The target is H/ACA ribonucleoprotein complex subunit 2.

Target sequence: MRYSNDTDCNSKIFPLAEKELQNKLIEFVQQAQQNGFVKKGANEATKALNRGKADIVIIAADTKPIEIVLHLPILCEDKNVPYVFVGSKAALGRACGVSRDVIAVAIINDKGKSAPSVETMKDEIEKLLF

Starting antibody Fv, numbered sequentially along each chain: VH: QVQLQQSGADLVRPGASVKLSCTASGFTLTRNLIHWVKQRPEQGLEWIGRINPNNGKIKYAPKFQDKATLTADTSSNTAYLQLSSLTSEDTAVYYCGRQREVASWGQGTTLTVSS VL: DIVMTQSQKLMSTSVGDRVSITCKASQIVDSYVAWYQQKPGQSPKPLIYLAKRRYTGVPDRFTGSGSGTDFTLTINNVQSDDLADYFCLQIDKNPFTFGAGTKLELK

Modelled complex:
């Protein structure tokens, strides 16, 4: 039996940021990249999660096929790391300062140093899973 | 079967402390944020705070900052709410609930504070 | 603290009706509102989050709407099992705050 909201992609792509939050997330990724706190790609996000270095994971919902990133929500849940989908891998790539699409990023910490505003962004993502 | 099992009803005297428990079965506590809520008939539902059992980070409602202490014991898969300096205002039903999952609140613990 | 006002304390309805339960926030909370159902002697049961999204397992006759300060829970085709208290909750600002509730009963 299923009672999911018709406007989201049910449990596969959840949580999906609305436009205002997506803009905040893209700006946050740009800032984190400029300060050296971004790992780009699904494999790099997986490594950061397994090493206990990931503060936030951001995943592109338009990844084709979506199955190549669906282990990330599971791993984030196992590590209790906030994660969120954004609509565009192209936008995520531009936020990372590269000309290619980026299907996932991890925002990392390094020896107690964290990306600017990371705690505020964690709070925003937690609101999506209430 | 997934559930949060809360400790039984308790009767305590003013000035004492009490520690209420919330044990997860069918899922791992560290995969969840655990919330605590107080319910009184005339004052309704009040959010106390939440804990991340994986890293121990807590948010408290300011009203409960000096009244409540949230903890978690991952080895017993149990979250705790400790209430200190009890008064009659602490008489209530206390619920624990997990974020991220459908309909997974505990059954509630009735606490009575009486002389 | 943000006050969540449910102006309807008690609503009478009949099976098969459509009812709307309202909730108004004292400050803008965007879409960070959830809805809960509580039956006598039971714990609250989550219905809606992010103003509009149903939790898994919630019947589609429950719909949420609104943003900013004005929020509505609509129950289409009311069933006898839907007779309960309904609470809104804002989670935009600490402390998270509940409405006082709306009781839905049969005529």
């Amino acid at each position: 039996m299923r009672y999911s909201n018709d406007t989201d992609c049910n449990s596969k792509i959840f949580p999906l940021a609305e436009k205002e939050l997506q803009n905040k997330l893209i700006e946050f990724v740009q800032q984190a990249q400029q300060n050296g706190f971004v790992k780009k790609g699904a494999n790099e996000a997986t490594k950061a999660l397994n090493r206990g270095k990931a503060d936030i994971v951001i995943i592109a919902a338009d990844t084709k096929p979506i199955e190549i990133v669906l282990h990330l929500p599971i791993l984030c849940e196992d590590k209790n790391v906030p994660y969120v989908f954004v609509g565009s891998k192209a936008a995520l790539g531009r936020a990372c300062g590269v000309s290619r699409d980026v299907i996932a990023v991890a925002i990392i910490n390094d020896k107690g140093k964290s990306a600017p505003s990371v705690e505020t962004m964690k709070d925003e993502i937690e609101k999506l899973l209430f | 079967q997934v559930q949060l099992q809360q400790s039984g009803a308790d009767l305590v005297r003013p000035g004492a402390s009490v520690k209420l428990s919330c044990t997860a079965s069918g899922f791992t506590l560290t995969r969840n944020l655990i919330h605590w809520v107080k319910q009184r008939p005339e004052q309704g539902l009040e959010w106390i705070g939440r804990i991340n059992p994986n890293n121990g980070k807590i948010k408290y409602a300011p009203k409960f900052q000096d009244k409540a202490t949230l903890t978690a014991d991952t080895s017993s898969n149990t979250a705790y709410l400790q209430l200190s300096s009890l008064t009659s205002e602490d008489t209530a039903v206390y619920y624990c609930g997990r974020q991220r999952e459908v309909a997974s609140w505990g059954q509630g613990t009735t606490l009575t504070v009486s002389s | 603290d943000i006050v969540m006002t449910q102006s309807q304390k008690l609503m009478s309805t009949s099976v098969g009706d459509r009812v709307s339960i309202t909730c108004k926030a004292s400050q803008i909370v965007d879409s960070y509102v959830a809805w809960y159902q509580q039956k006598p002697g039971q714990s609250p049961k989550p219905l809606i989050y992010l103003a509009k999204r149903r939790y898994t397992g919630v019947p589609d006759r429950f719909t949420g709407s609104g943003s900013g300060t004005d929020f509505t829970l609509t129950i289409n085709n009311v069933q006898s099992d839907d007779l309960a208290d309904y609470f809104c909750l804002q989670i935009d600002k600490n402390p998270f705050t509940f409405g006082a509730g709306t009781k839905l009963e049969l005529k």

All structures and binding changes described here are computed predictions, not laboratory measurements.

The first candidate makes three light-chain mutations, Leu50 to Gln in CDR-L2 and Ile91 to Leu and Phe96 to Tyr in CDR-L3, and is favored by the calculation. Gln50 keeps leucine's contact with target Leu128, while its amide adds a hydrogen bond to the backbone of target Glu18. Leu91 still lies against target Phe130, which Tyr96 only grazes. The pose also shifts, bringing heavy-chain Val37 and Trp47 against that ring, so no single mutation can be credited. This becomes the working design.

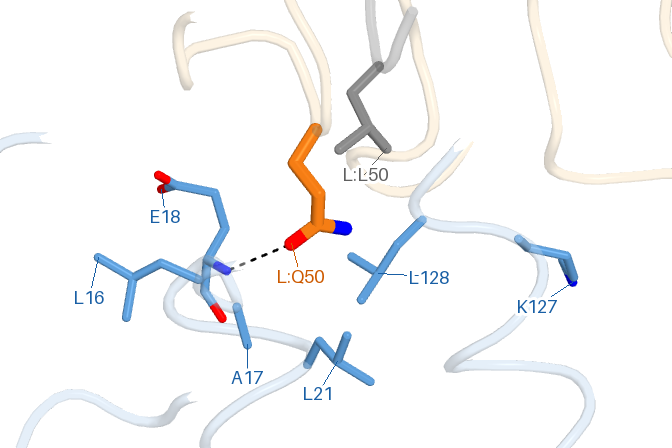
Light-chain Leu50 to Gln near target Glu18 and Leu128, with the old side chain gray, the new one orange and target residues blue. These views use one predicted model apiece and draw its polar contacts as dashes; the discussion ignores those that don't recur across predictions.

Heavy-chain Gln99 to Asn, in CDR-H3, is predicted to be helpful and is carried forward. The shorter amide stays against target Leu129 but loses a hydrogen bond to the backbone of target Glu126. Elsewhere, light-chain Ser31 gains a bond to target Glu20 and light-chain Tyr32 loses contacts, an exchange that does not clearly explain the improvement.

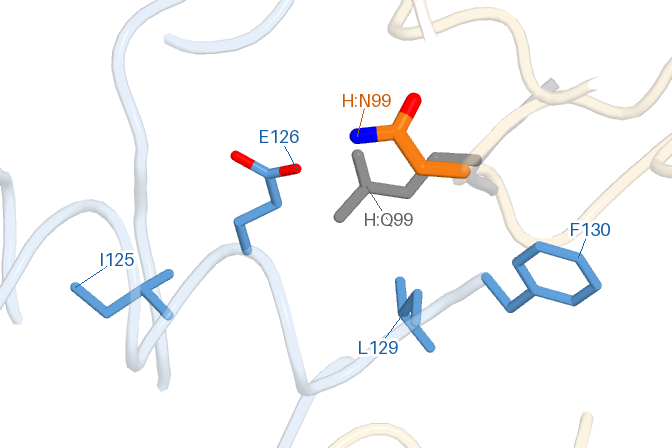
Heavy-chain Gln99 to Asn beside target Glu126, Leu129 and Phe130.

Combining heavy-chain Asn54 to Met (CDR-H2), heavy-chain Glu101 to Ile (CDR-H3) and light-chain Leu89 to Phe (CDR-L3) is strongly disfavored by the calculation. The three positions keep their respective partners, target Asn80, Phe14 and Phe130, but heavy-chain Lys59 loses its salt bridge to target Glu126. The more hydrophobic side chains find no new partners, though the size of the penalty remains unexplained.

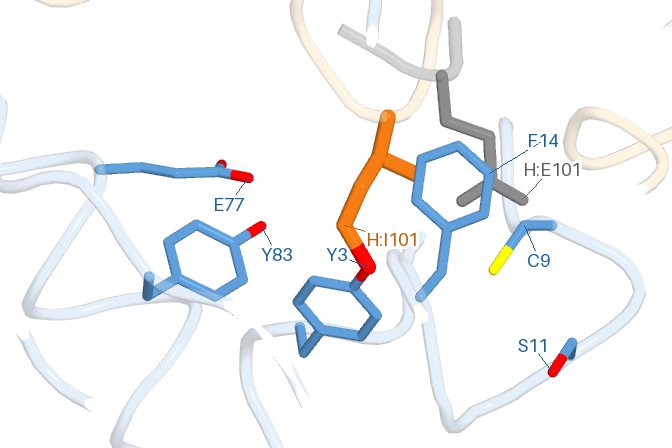
Heavy-chain Glu101 to Ile near target Phe14, Glu77 and Tyr83.

Heavy-chain Arg100 to Pro (CDR-H3) with light-chain Tyr32 to His (CDR-L1) is predicted to be very harmful. Histidine preserves tyrosine's hydrogen bond to target Glu124 and its contact with target Lys127. Proline gives up arginine's contact with target Glu77 and hardly reaches the target. Since it also constrains the loop backbone, it is the likelier cause.

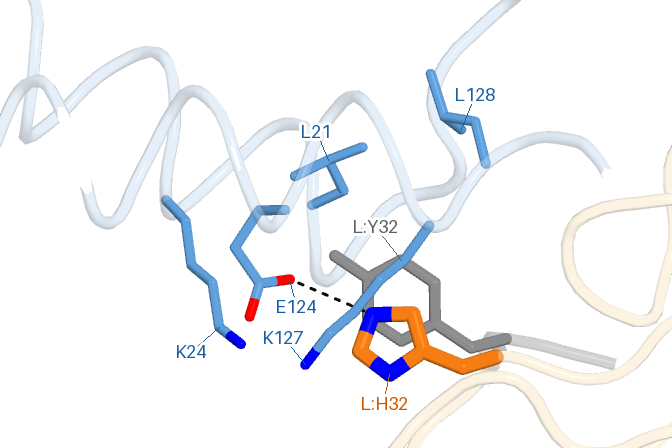
Light-chain Tyr32 to His beside target Glu124 and Lys127.

The next candidate pairs heavy-chain Arg50 to Gly (CDR-H2) with light-chain Gln50 to Phe, and the calculation strongly disfavors it. No reliable binding arrangement emerges, so only the old contacts offer clues. Glycine cannot replace arginine's salt bridge to target Glu126, and a phenyl ring cannot make glutamine's hydrogen bond to the backbone of target Glu18.

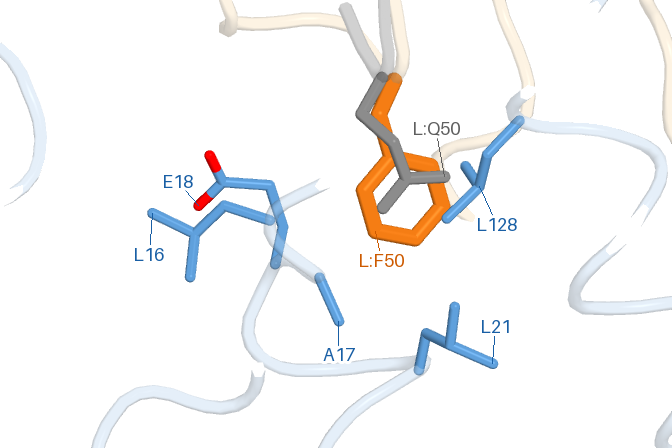
Light-chain Gln50 to Phe near target Glu18 and Leu128.

Two light-chain mutations, framework Tyr49 to Met and Tyr55 to Trp in CDR-L2, are together predicted to be harmful. Tyr49 covers target Phe14, Pro15, Leu16 and Leu129 and hydrogen-bonds to the Leu16 backbone, whereas methionine retains only Phe14. Trp55 keeps target Leu129 but loses Phe14. This largely nonpolar patch seems to suit tyrosine's flat ring and hydroxyl.

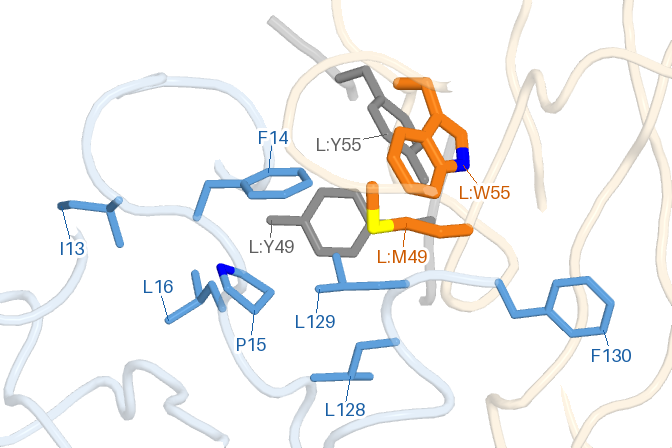
Light-chain Tyr49 to Met and Tyr55 to Trp near target Phe14, Pro15, Leu16 and Leu129.

Heavy-chain Arg31 to Pro (CDR-H1), joined by light-chain Tyr55 to Gln and Leu91 to Phe, is heavily disfavored by the calculation. Proline forfeits the salt bridge to target Asp78, and Gln55 makes no lasting contact where tyrosine met target Phe14 and Leu129. Phe91 keeps leucine's partners, target Lys127 and Phe130, but the pose moves and heavy-chain Val37 and Trp47 leave Phe130. Lost charge pairing and poorer packing may both contribute.

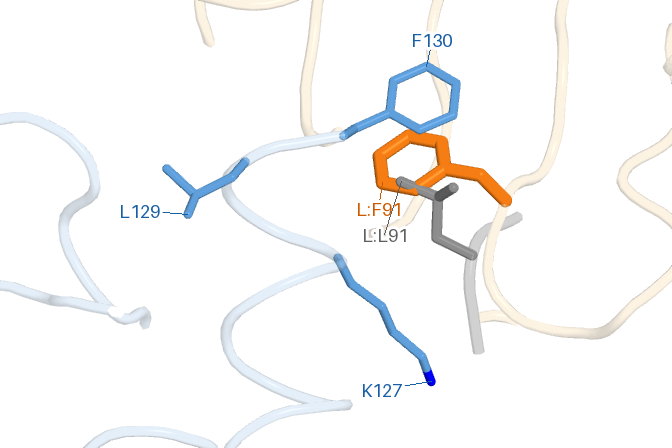
Light-chain Leu91 to Phe beside target Lys127, Leu129 and Phe130.

For heavy-chain Arg50 to Lys with light-chain Tyr32 to Gln and Tyr49 to Phe, the predicted harm is large. The complex cannot be modelled with confidence. Lysine keeps the charge that pairs with target Glu126 but has less reach, Gln32 removes the ring lying on target Lys127, and Phe49 lacks the hydroxyl for the backbone of target Leu16. Individually modest changes may add up here.

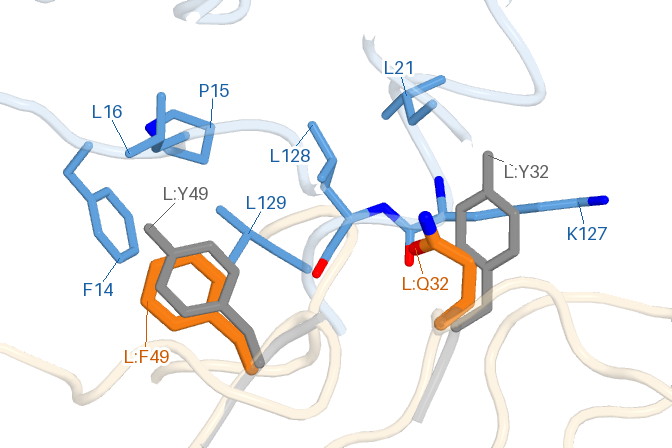
Light-chain Tyr49 to Phe and Tyr32 to Gln, laid onto the working design's pose, near target Phe14, Leu16 and Lys127.

The calculation disfavors heavy-chain Glu101 to Gln combined with light-chain Tyr55 to Asn. Gln101 stays against target Phe14 and adds hydrogen bonds to its backbone and to target Tyr83. The small Asn55, however, only brushes Phe14, and both it and light-chain Tyr49 lose target Leu129. The new polar bonds apparently do not repay the lost packing.

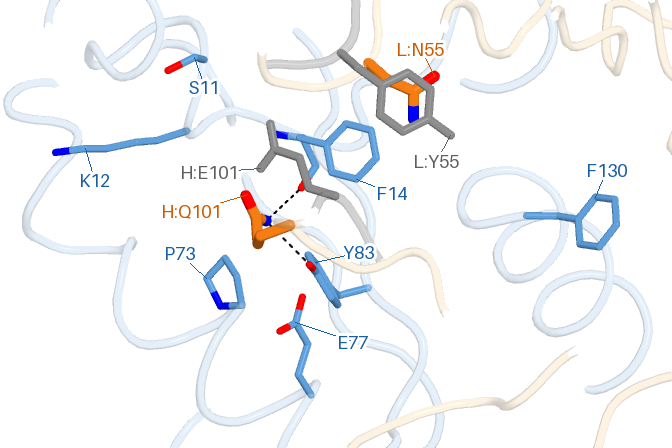
Heavy-chain Glu101 to Gln and light-chain Tyr55 to Asn near target Phe14 and Tyr83.

A candidate carrying heavy-chain Thr30 to Val (CDR-H1), light-chain Ser31 to Asn (CDR-L1) and light-chain Leu91 to Met is predicted to be harmful. Val30 keeps the backbone hydrogen bond to target Asn80, which needs no particular side chain, and Asn31 still bonds to target Glu20. Met91 trades target Lys127 for Leu129 while remaining on Phe130. These small differences give no clear reason for the decline.

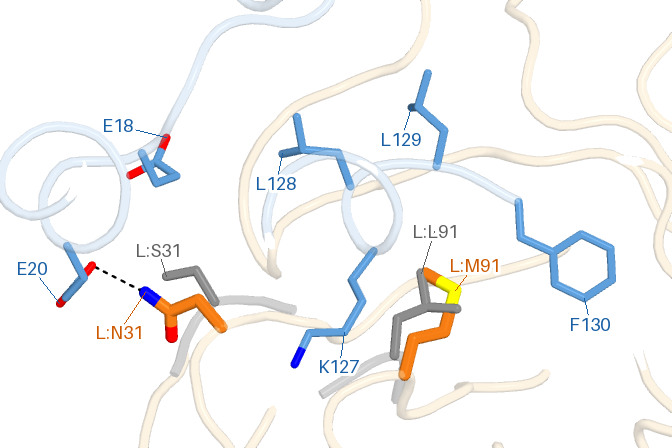
Light-chain Leu91 to Met and Ser31 to Asn near target Glu20, Lys127, Leu129 and Phe130.

Heavy-chain Arg100 to Lys, together with light-chain Ser31 to Thr and Tyr55 to Gln, is disfavored by the calculation. Lysine scarcely reaches target Glu77, threonine loses serine's hydrogen bond to target Glu20, and glutamine keeps target Phe14 but not Leu129. Positive charge alone seems insufficient to reproduce arginine's contact, although all three positions give something up.

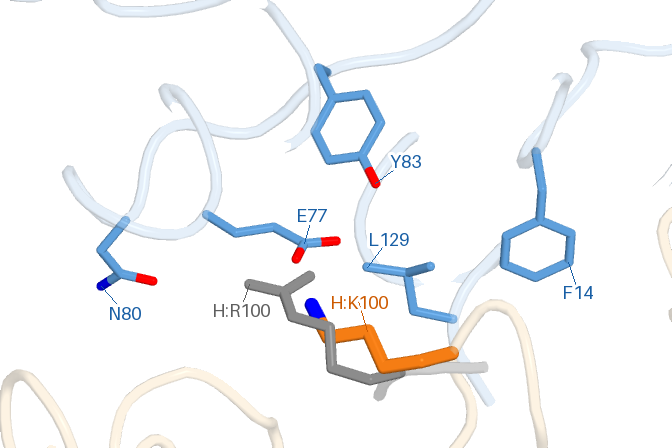
Heavy-chain Arg100 to Lys near target Phe14, Glu77 and Leu129.

Light-chain Arg53 to Asn (CDR-L2) with light-chain Tyr96 to Arg is predicted to be very helpful, and the pair enters the working design. Asn53 exchanges a salt bridge with target Glu18 for hydrogen bonds to that residue and the backbone of target Leu16. Where Tyr96 made only glancing contact, Arg96 forms a salt bridge with target Glu126, rests against Phe130 and bonds to the backbones of Glu126, Leu129 and Phe130. Arginine plausibly suits the carbonyls and negative charge at the end of the target's last helix, though the two mutations are not tested separately.

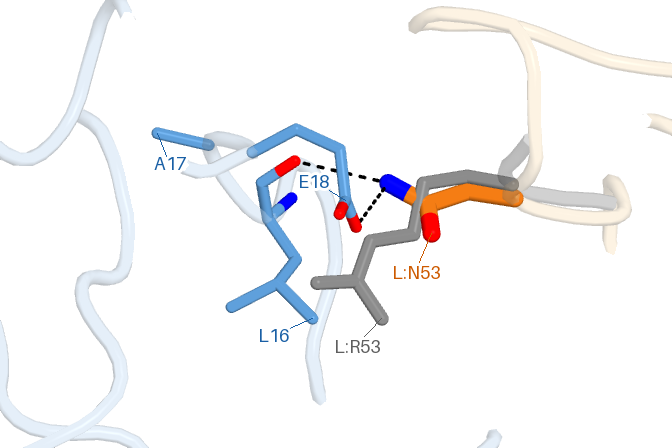
Light-chain Arg53 to Asn beside target Leu16, Ala17 and Glu18.

On its own, heavy-chain Arg100 to Tyr is disfavored by the calculation. Tyrosine lies against target Pro15, Tyr83 and Leu129 and bonds to the Tyr83 backbone, but abandons the salt bridge that arginine now makes with target Glu77. Heavy-chain Glu101 leaves target Phe14 and sits close to the like charge of Glu77. The added packing probably fails to offset these less favorable electrostatics.

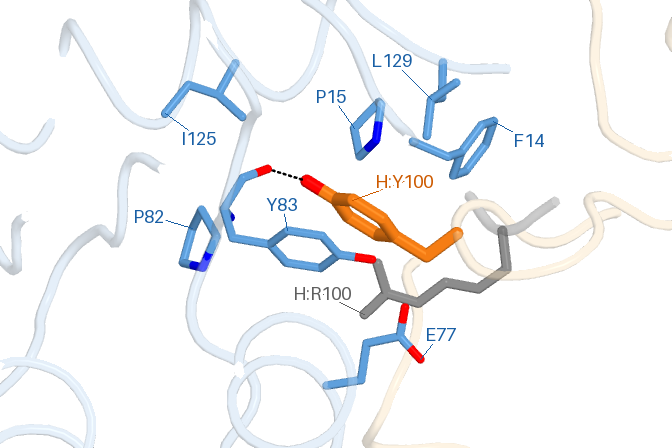
Heavy-chain Arg100 to Tyr among target Pro15, Glu77, Tyr83 and Leu129.

Light-chain Thr56 to Asp, in CDR-L2, is predicted to be harmless but no help, and is not kept. Both side chains merely skim target Ser11, consistent with a peripheral position. Light-chain Arg96 loses its bond to the backbone of target Glu126 at no evident cost.

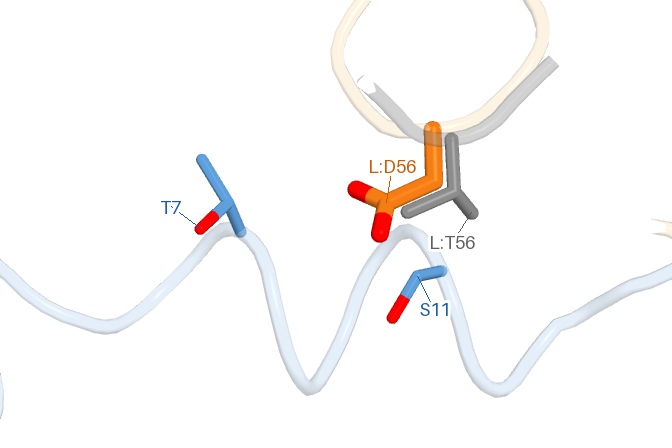
Light-chain Thr56 to Asp near target Thr7 and Ser11.

Heavy-chain Arg100 to Tyr returns alongside heavy-chain Glu101 to Gly and light-chain Asn53 to Tyr, and the calculation disfavors the combination. Tyr100 again swaps the salt bridge to target Glu77 for packing, while Gly101 loses target Phe14. Tyr53 spreads over target Leu16, Ala17 and Glu18 without asparagine's hydrogen bonds. Removing the acidic neighbor thus does not rescue Tyr100, at least in this combination.

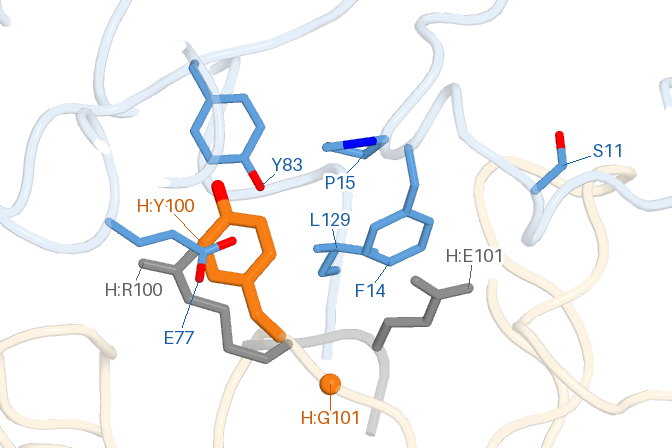
Heavy-chain Arg100 to Tyr and Glu101 to Gly near target Phe14, Pro15, Glu77 and Tyr83.

Light-chain Tyr55 to Arg, Thr56 to Val and Leu91 to Ser are jointly predicted to be very harmful. Arg55 still meets target Phe14, and Val56 remains marginal. Ser91 bonds to the backbone of target Lys127 but surrenders leucine's packing against Lys127, Leu129 and Phe130, which may be the main cost.

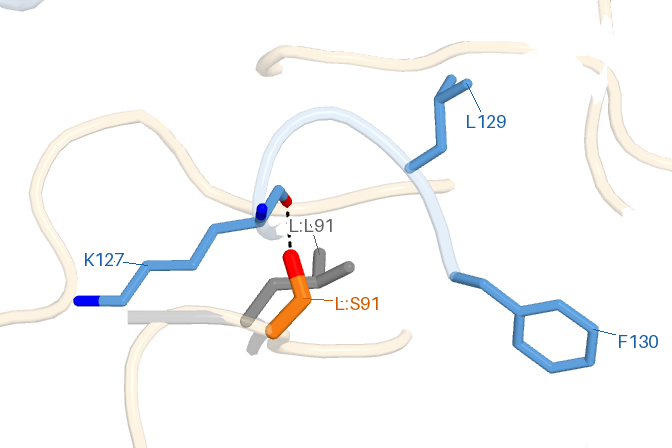
Light-chain Leu91 to Ser beside target Lys127, Leu129 and Phe130.

The best design carries heavy-chain Gln99 to Asn and light-chain Leu50 to Gln, Arg53 to Asn, Ile91 to Leu and Phe96 to Arg. Its interface is modelled with confidence, and the calculation strongly favors it over the start.

Final sequence: VH: QVQLQQSGADLVRPGASVKLSCTASGFTLTRNLIHWVKQRPEQGLEWIGRINPNNGKIKYAPKFQDKATLTADTSSNTAYLQLSSLTSEDTAVYYCGRNREVASWGQGTTLTVSS VL: DIVMTQSQKLMSTSVGDRVSITCKASQIVDSYVAWYQQKPGQSPKPLIYQAKNRYTGVPDRFTGSGSGTDFTLTINNVQSDDLADYFCLQLDKNPRTFGAGTKLELK

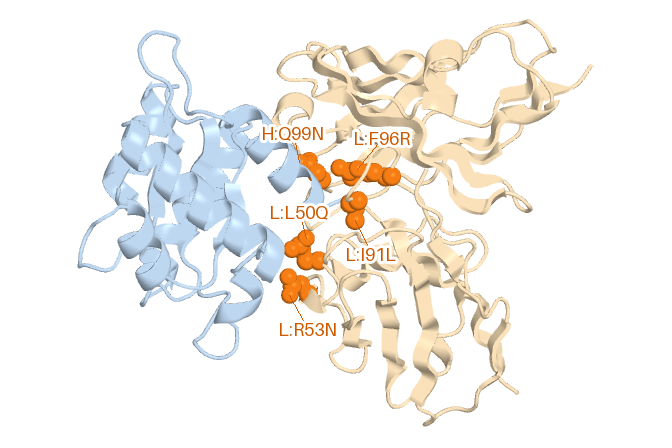
The whole final complex, with the target pale blue, the binder pale orange and side chains that differ from the start as orange spheres.

The predictions favor a binder that encloses the target's terminal Phe130, using light-chain Leu91 and heavy-chain His35, Val37 and Trp105, and supplies positive charge to the nearby acids. Light-chain Arg96 and heavy-chain Arg50 and Lys59 meet target Glu126, while heavy-chain Arg31 and Arg100 pair with target Asp78 and Glu77, respectively. On the light chain, the preferred pattern is tyrosine at 49 and 55 over target Phe14, tyrosine at 32 against target Lys127, and amides at 50 and 53 bonding to the target's Leu16 to Glu18 loop. Light-chain position 56 appears tolerant.

Although most evidence comes from combined mutations, the predictions argue against replacing those tyrosines, putting a small polar residue at light-chain 91, or removing the heavy-chain arginines, whether for proline, glycine, lysine or tyrosine. Extra hydrophobic contact is not favored where it displaces a well-placed salt bridge or hydrogen bond.